Researcher: The target is the thiol:disulfide interchange protein from Ichthyobacterium seriolicida.

Target sequence: MKLYFKIKLVMVLLLSADCAFSESIEGKWGTPDHETGLGYLMYDNDKTSEVPVYGNNGLDKGNKSPKFFDYENYNGEKTSLDDFKGKIVYIDIWATWCRPCVNEIPYLMELEEKYRGKGIEFVSISVDEGEKGNKNWKKMVGDKEMSGVQLIADNARKSNFVSEYKVKSIPHFILIDSEGNIIDANAPRPSSKSIFTLLDGLIKK

Starting nanobody, numbered sequentially along the chain: QVQLVESGGALVQPGGSLRLSCAASGFTVSDNTMRWYRQAPGKEREWVAGMNADGVDTSYEDSVKGRFTISRDDARNTVYLQMNSLKPEDTAVYYCNVFLGRNYWGQGTQVTVSS

Predicted complex (target, then binder):
Amino acid sequence: MKLYFKIKLVMVLLLSADCAFSESIEGKWGTPDHETGLGYLMYDNDKTSEVPVYGNNGLDKGNKSPKFFDYENYNGEKTSLDDFKGKIVYIDIWATWCRPCVNEIPYLMELEEKYRGKGIEFVSISVDEGEKGNKNWKKMVGDKEMSGVQLIADNARKSNFVSEYKVKSIPHFILIDSEGNIIDANAPRPSSKSIFTLLDGLIKK
Amino acid sequence: QVQLVESGGALVQPGGSLRLSCAASGFTVSDNTMRWYRQAPGKEREWVAGMNADGVDTSYEDSVKGRFTISRDDARNTVYLQMNSLKPEDTAVYYCNVFLGRNYWGQGTQVTVSS
């Protein structure tokens, strides 16, 4: 596990008597895979997840992607991963309480606009929790006029899709090919320049 | 040609049961997520139930959970909705659905729950 000591406003609150931030999120500070490396761990009581056996967990390039089934869509319908067969899928796992996730939204909307109609679907899956989380999710999606496919997971961070991808911090990004196989279980974030090269290469063939 | 044909809708008393059928042609139900929707008078169409392609994962709208069961018969390429403990609020036209690059719908079957 990498616990960086960059003090984020969220994590600093744990040191002080000011427990004003009620959403208890332990951050995974500075991930090397995402340039700045800063993100939010999804809350749990267990930090032992820092020792996963990477590369043998079924998430290597070419393996079948874990699936999600009938997650709630902002448009009032249900959406499953299999609905996107024939399309490349870029997945954003996020939450409304995650500031680094929210900071990626403008970049994600720019990507969606650039690649619209080019065989790539942009799918955001919120891990906001409970009825309050659902309301916050709908409000933010609406207020920001977020483009792309907007979904909320069926059991927040414990949703099977999230668990099977071994997601321990957000924002987290995933790239799945048109056959439903993993391209990158830890894809570059929208704000990185490497995502343009990757996506351009996929649509060029 | 993709086609979905619903049947089994009827007038029933509250507390009754019905089984709806959706005969599919032009595609294989076991390769796709299959869904039931309904539309009550004056309301928008709403999702009711879904079944994953593998036939194991199912999901239900909260108001029908425990009362409705989606199932399928792969040999007949047919999807079912068993509806038990029917209530007046279940009165609607019921539609079978599949997404194959776009949504496909059947013509619907009317279910009326009235005393």
């Amino acid at each position: 596990m990498k616990l960086y000591f960059k003090i984020k406003l969220v994590m600093v609150l744990l040191l002080s008597a000011d427990c004003a931030f009620s959403e208890s999120i332990e951050g995974k500070w500075g991930t090397p895979d995402h340039e700045t490396g800063l993100g939010y761990l999804m809350y749990d009581n267990d930090k032992t997840s820092e020792v996963p056996v990477y590369g043998n967990n079924g998430l290597d390039k070419g393996n079948k992607s874990p699936k999600f089934f009938d997650y709630e869509n902002y448009n009032g319908e249900k959406t499953s991963l299999d609905d996107f067969k024939g399309k490349i899928v870029y997945i954003d796992i996020w939450a409304t309480w995650c500031r680094p996730c929210v900071n990626e939204i403008p970049y994600l909307m720019e990507l969606e606009e650039k690649y619209r109609g080019k065989g790539i679907e942009f799918v955001s899956i919120s891990v906001d929790e409970g009825e309050k989380g659902n309301k916050n999710w709908k409000k933010m999606v609406g207020d920001k006029e977020m483009s792309g496919v907007q979904l909320i997971a069926d059991n927040a961070r414990k949703s099977n899709f999230v668990s099977e991808y071994k997601v321990k911090s957000i924002p987290h990004f995933i790239l799945i090919d048109s056959e439903g196989n993993i391209i990158d279980a830890n894809a570059p974030r929208p704000s990185s320049k490497s995502i343009f090269t990757l996506l351009d290469g996929l649509i060029k063939k | 040609q993709v086609q979905l044909v619903e049947s089994g809708g009827a007038l029933v008393q509250p507390g009754g049961s019905l089984r709806l059928s959706c005969a599919a042609s032009g595609f294989t139900v076991s390769d796709n997520t299959m869904r039931w929707y309904r539309q009550a008078p004056g309301k928008e169409r709403e999702w009711v139930a879904g079944m994953n392609a593998d036939g194991v994962d199912t999901s239900y709208e909260d108001s029908v959970k425990g009362r409705f069961t989606i199932s399928r018969d792969d040999a007949r390429n047919t999807v079912y909705l068993q509806m038990n403990s029917l209530k007046p609020e279940d009165t609607a036209v019921y539609y079978c659905n599949v997404f194959l690059g776009r949504n496909y719908w059947g013509q619907g079957t009317q279910v009326t729950v009235s005393s």

Every structure and binding effect here is predicted, not measured.

If the starting binder acquires Gly50Asn + Asp57Arg + Asn103Phe, which way does binding move?

Modeller: Downward, the prediction says, so the start remains the running best. Neither version settles convincingly on the target, so no contacts explain the loss, and the two CDR2 replacements cannot be separated from the one in CDR3.

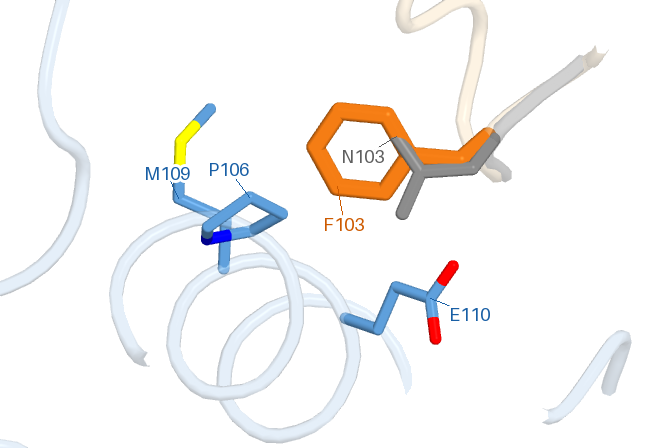
Asn103Phe near target Pro106, Met109 and Glu110, with the old binder laid onto the new pose, the old side chain gray, the new orange and the target blue. Dashes in these pictures mark polar contacts in a single prediction; a bond that most other predictions lack is treated as absent in the text.

Researcher: What's the likely effect of Asp57Trp alone?

Modeller: A predicted loss in binding, so the start stays. A bulky aromatic replaces a small acid in CDR2, but the binder's placement is still too uncertain to show why that hurts.

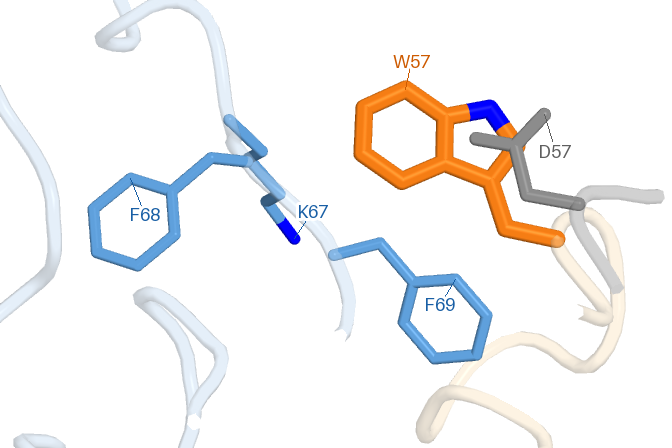
Asp57Trp with target Lys67, Phe68 and Phe69.

Researcher: How does binding shift if the binder takes on Thr58Tyr?

Modeller: It is predicted to strengthen, and this candidate becomes the running best. The binder now adopts a credible pose, with its CDR2 Tyr58 grazing Phe69 in a target loop. So faint a contact hardly explains the gain.

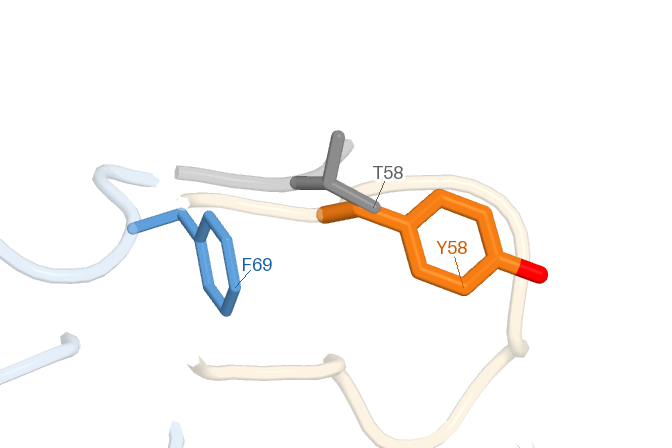
Thr58Tyr with target Phe69.

Researcher: Does Arg35Tyr strengthen or weaken the complex?

Modeller: It greatly weakens the modelled complex and is dropped. Binder Arg35, in CDR1, forms salt bridges with target Asp70 and Asp83, lies against target Lys78 and hydrogen-bonds to target Ser80. With tyrosine the pose becomes unreliable, plausibly because a neutral ring cannot balance those acids.

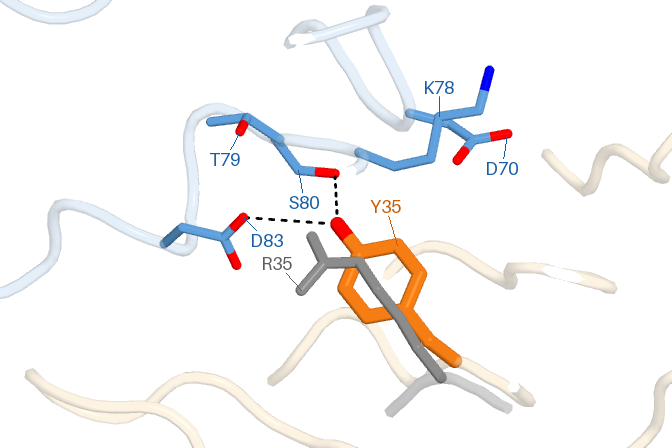
Arg35Tyr with target Asp70, Lys78, Ser80 and Asp83.

Researcher: Suppose the running best acquires Asp31Asn + Arg35Ile + Tyr58Phe. Where does binding go?

Modeller: Sharply downward in the prediction, so none is kept. Beforehand, binder Asp31 only brushes target Lys85, as binder Tyr58 does target Phe69; afterward, no placement is dependable. Losing the arginine's salt bridges is the likeliest cause, though this candidate doesn't isolate it.

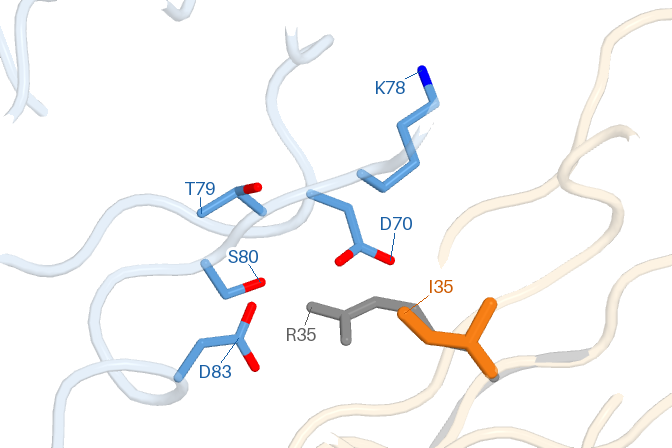
Arg35Ile laid onto the earlier pose, with target Asp70, Lys78, Ser80 and Asp83.

Researcher: What should I expect from Leu100Val?

Modeller: A loss in computed binding, so leucine stays. Binder Leu100, in CDR3, has no consistent target partner, yet the shorter valine leaves the pose uncertain. The contacts don't account for this.

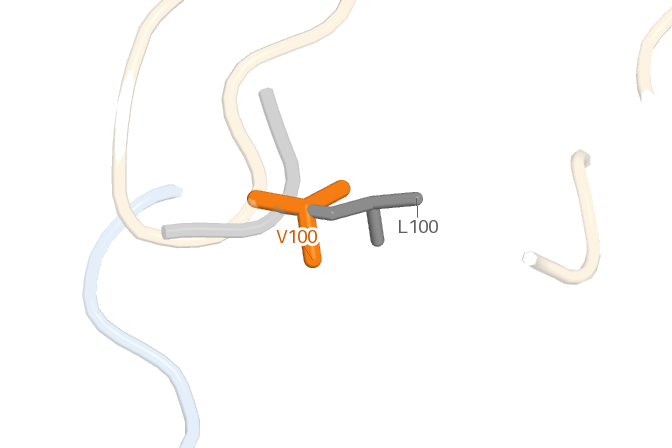
Leu100Val, with no target residue close enough to draw.

Researcher: How would binding respond to Asn52Asp?

Modeller: It is expected to strengthen, and the replacement joins the running best. Both versions of this CDR2 residue rest against target Phe69. Their shapes are similar, so the added negative charge may matter, but no new salt bridge appears to explain it.

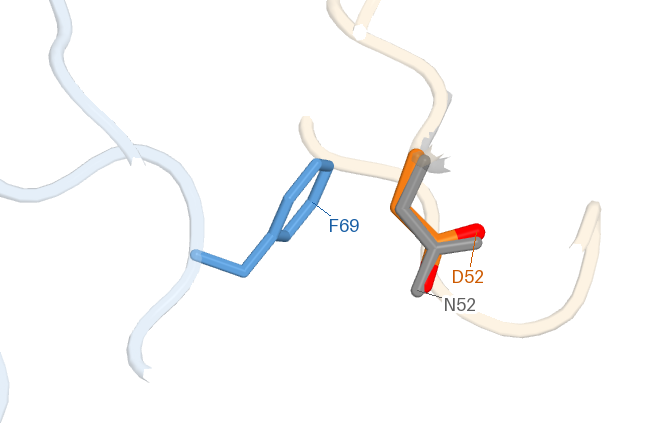
Asn52Asp with target Phe69.

Researcher: Does Asp54Pro tighten or loosen the complex?

Modeller: Neither, by the prediction, and the running best keeps Asp54. That CDR2 aspartate forms a salt bridge with target Lys67, while proline makes no lasting contact. The bridge seems to add little, as often happens when water competes for charged groups.

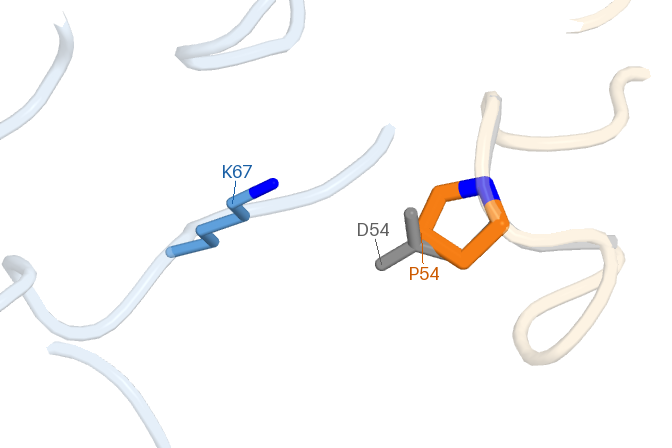
Asp54Pro with target Lys67.

Researcher: If the running best picks up Arg35Gly, which direction does binding take?

Modeller: Steeply downward, as modelled, so arginine stays. Glycine has no side chain to reach target Asp70, Lys78, Ser80 or Asp83, and the defined pose is lost. Since tiny and bulky substitutes both fare badly, arginine's charge and reach probably matter more than any crowding.

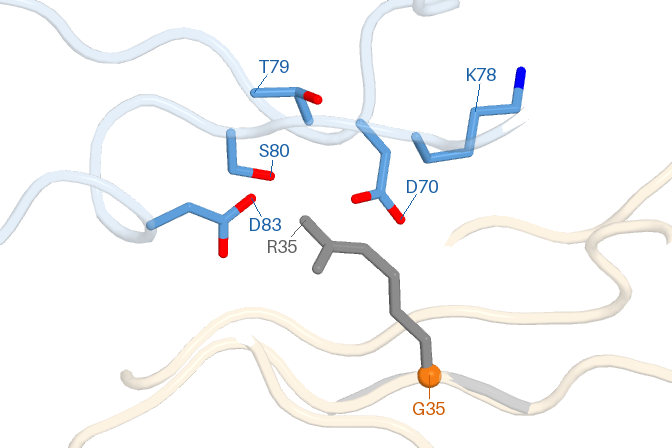
Arg35Gly laid onto the earlier pose, with target Asp70, Lys78, Ser80 and Asp83.

Researcher: What's the likely result of Asp57Leu?

Modeller: A predicted gain, which is carried forward. Binder residue 57 sits against target Phe69 either way, but leucine presumably suits the nonpolar ring better than a carboxylate, which is costly to shield from water.

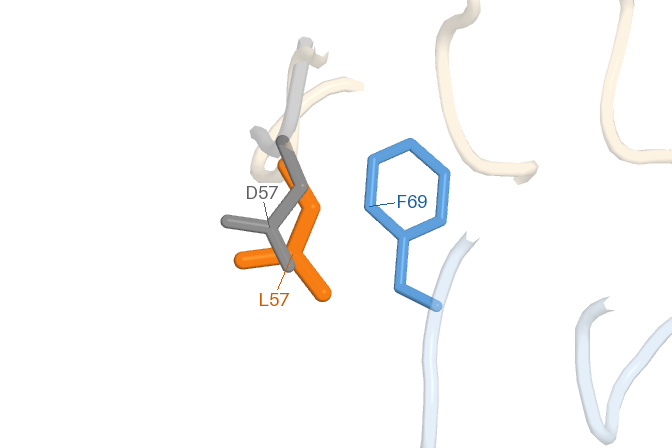
Asp57Leu with target Phe69.

Researcher: How does binding change with Val56Ser + Phe99Met + Leu100Arg?

Modeller: It strengthens in the prediction, and all three enter the running best. In CDR3, Met99 lies against target Asp83, as phenylalanine did. Binder positions 56 and 100 have no persistent contact before or after, and a backbone hydrogen bond between binder Asp31 and target Lys85 disappears. None of this explains the gain or singles out one replacement.

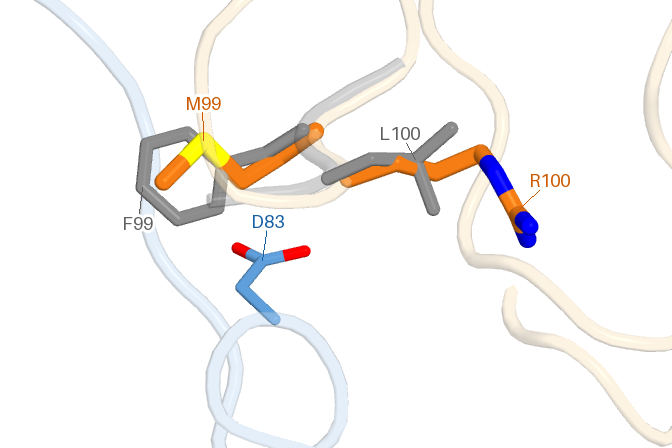
Phe99Met + Leu100Arg with target Asp83.

Researcher: Is the complex stronger or weaker with Tyr58Phe?

Modeller: Its computed strength is about the same, so tyrosine stays. Either ring just skims target Phe69, suggesting the hydroxyl is dispensable.

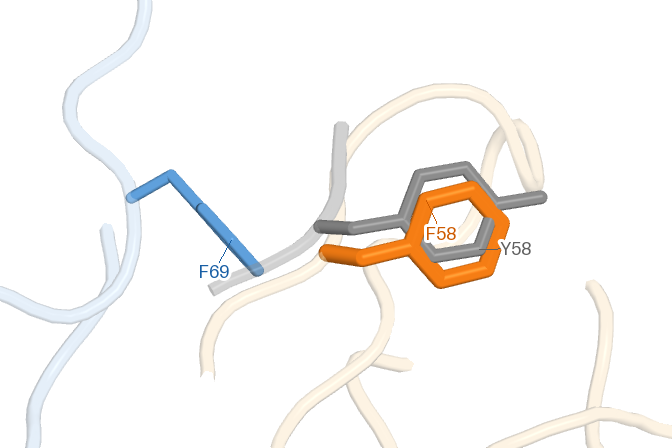
Tyr58Phe with target Phe69.

Researcher: Imagine adding Gly50Thr + Asp52Leu + Tyr58Leu. Which way does binding move?

Modeller: Far downward, by the prediction, and the candidate is discarded. In the running best, Gly50 lightly touches target Phe69 and Asp70, while binder Asp52 leans on that phenylalanine and Tyr58 grazes it. The candidate has no trustworthy pose. Threonine may crowd the space glycine leaves, but any of the three could be responsible.

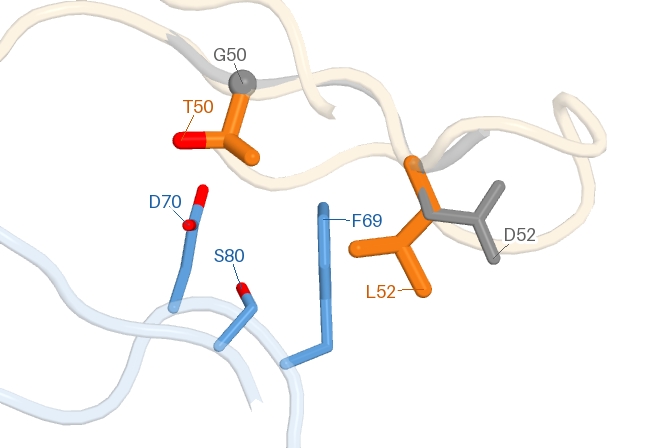
Gly50Thr + Asp52Leu laid onto the earlier pose, with target Phe69, Asp70 and Ser80.

Researcher: What effect is Thr33Gln likely to have?

Modeller: A large predicted loss, so threonine stays. Binder Thr33, in CDR1, nestles against target Phe69, and with glutamine the binder no longer docks convincingly. The longer polar side chain may not fit beside the ring.

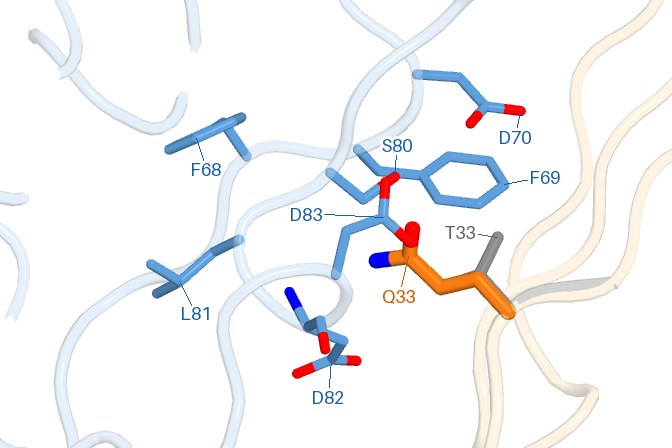
Thr33Gln laid onto the earlier pose, with target Phe69, Asp70, Ser80, Asp82 and Asp83.

Researcher: How would binding shift with Leu57Tyr?

Modeller: It is predicted to weaken greatly, so leucine stays. Tyrosine still meets target Phe69, but binder Ser59 loses its packing against target Asp70, and binder Asp52 comes close to the like-charged target Asp82. The larger ring may displace CDR2, which would also fit tryptophan's poorer showing here in the starting design.

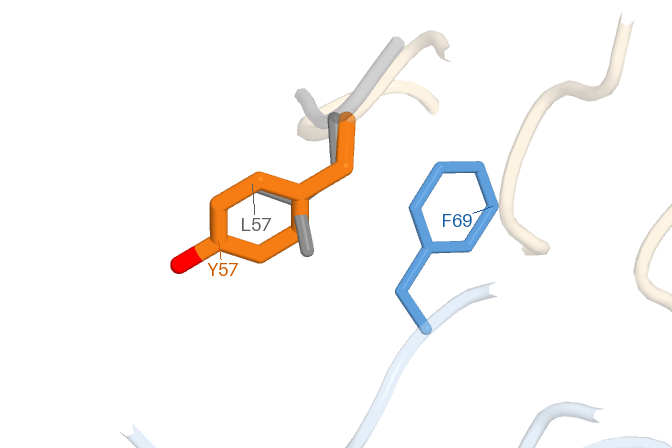
Leu57Tyr with target Phe69.

Researcher: Which design is best overall?

Modeller: The one carrying Asn52Asp + Val56Ser + Asp57Leu + Thr58Tyr + Phe99Met + Leu100Arg. It is predicted to bind far better than the start, with a confidently modelled interface.

Final sequence: QVQLVESGGALVQPGGSLRLSCAASGFTVSDNTMRWYRQAPGKEREWVAGMDADGSLYSYEDSVKGRFTISRDDARNTVYLQMNSLKPEDTAVYYCNVMRGRNYWGQGTQVTVSS

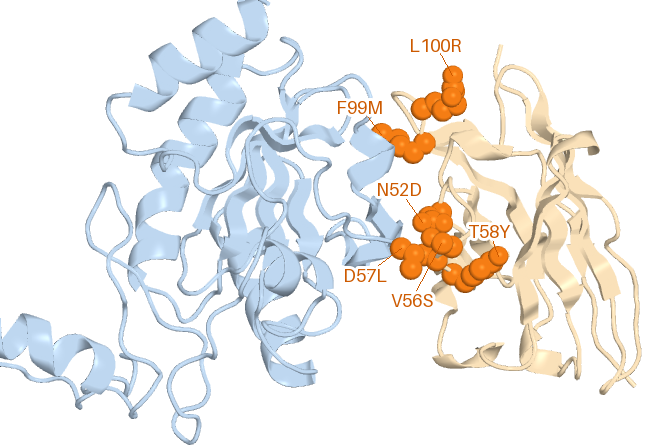
The whole final complex, with the target pale blue, the binder pale orange and side chains that differ from the start as orange spheres.

Researcher: What does this target want from a binder?

Modeller: The predictions favor a long, positive side chain at binder position 35, where arginine bridges Asp70 on a target strand and Asp83 on a target helix. They also favor modestly sized side chains around target Phe69: binder Thr33, Asp52, the nonpolar Leu57, and Ser59, which also hydrogen-bonds to target Asp70. At binder position 58, tyrosine and phenylalanine serve about equally.

Other modelled contacts, none tested alone, complete the interface. Binder framework Tyr37 rests on target Glu77 and hydrogen-bonds to the backbone of target Lys78, against which framework Trp47 also lies. In CDR3, Met99 meets target Asp83 and Asn103 hydrogen-bonds to target Glu77.

The predictions argue against removing binder Arg35, putting glutamine at 33 or a large aromatic at 57, and bringing binder Asp52 close to target Asp82.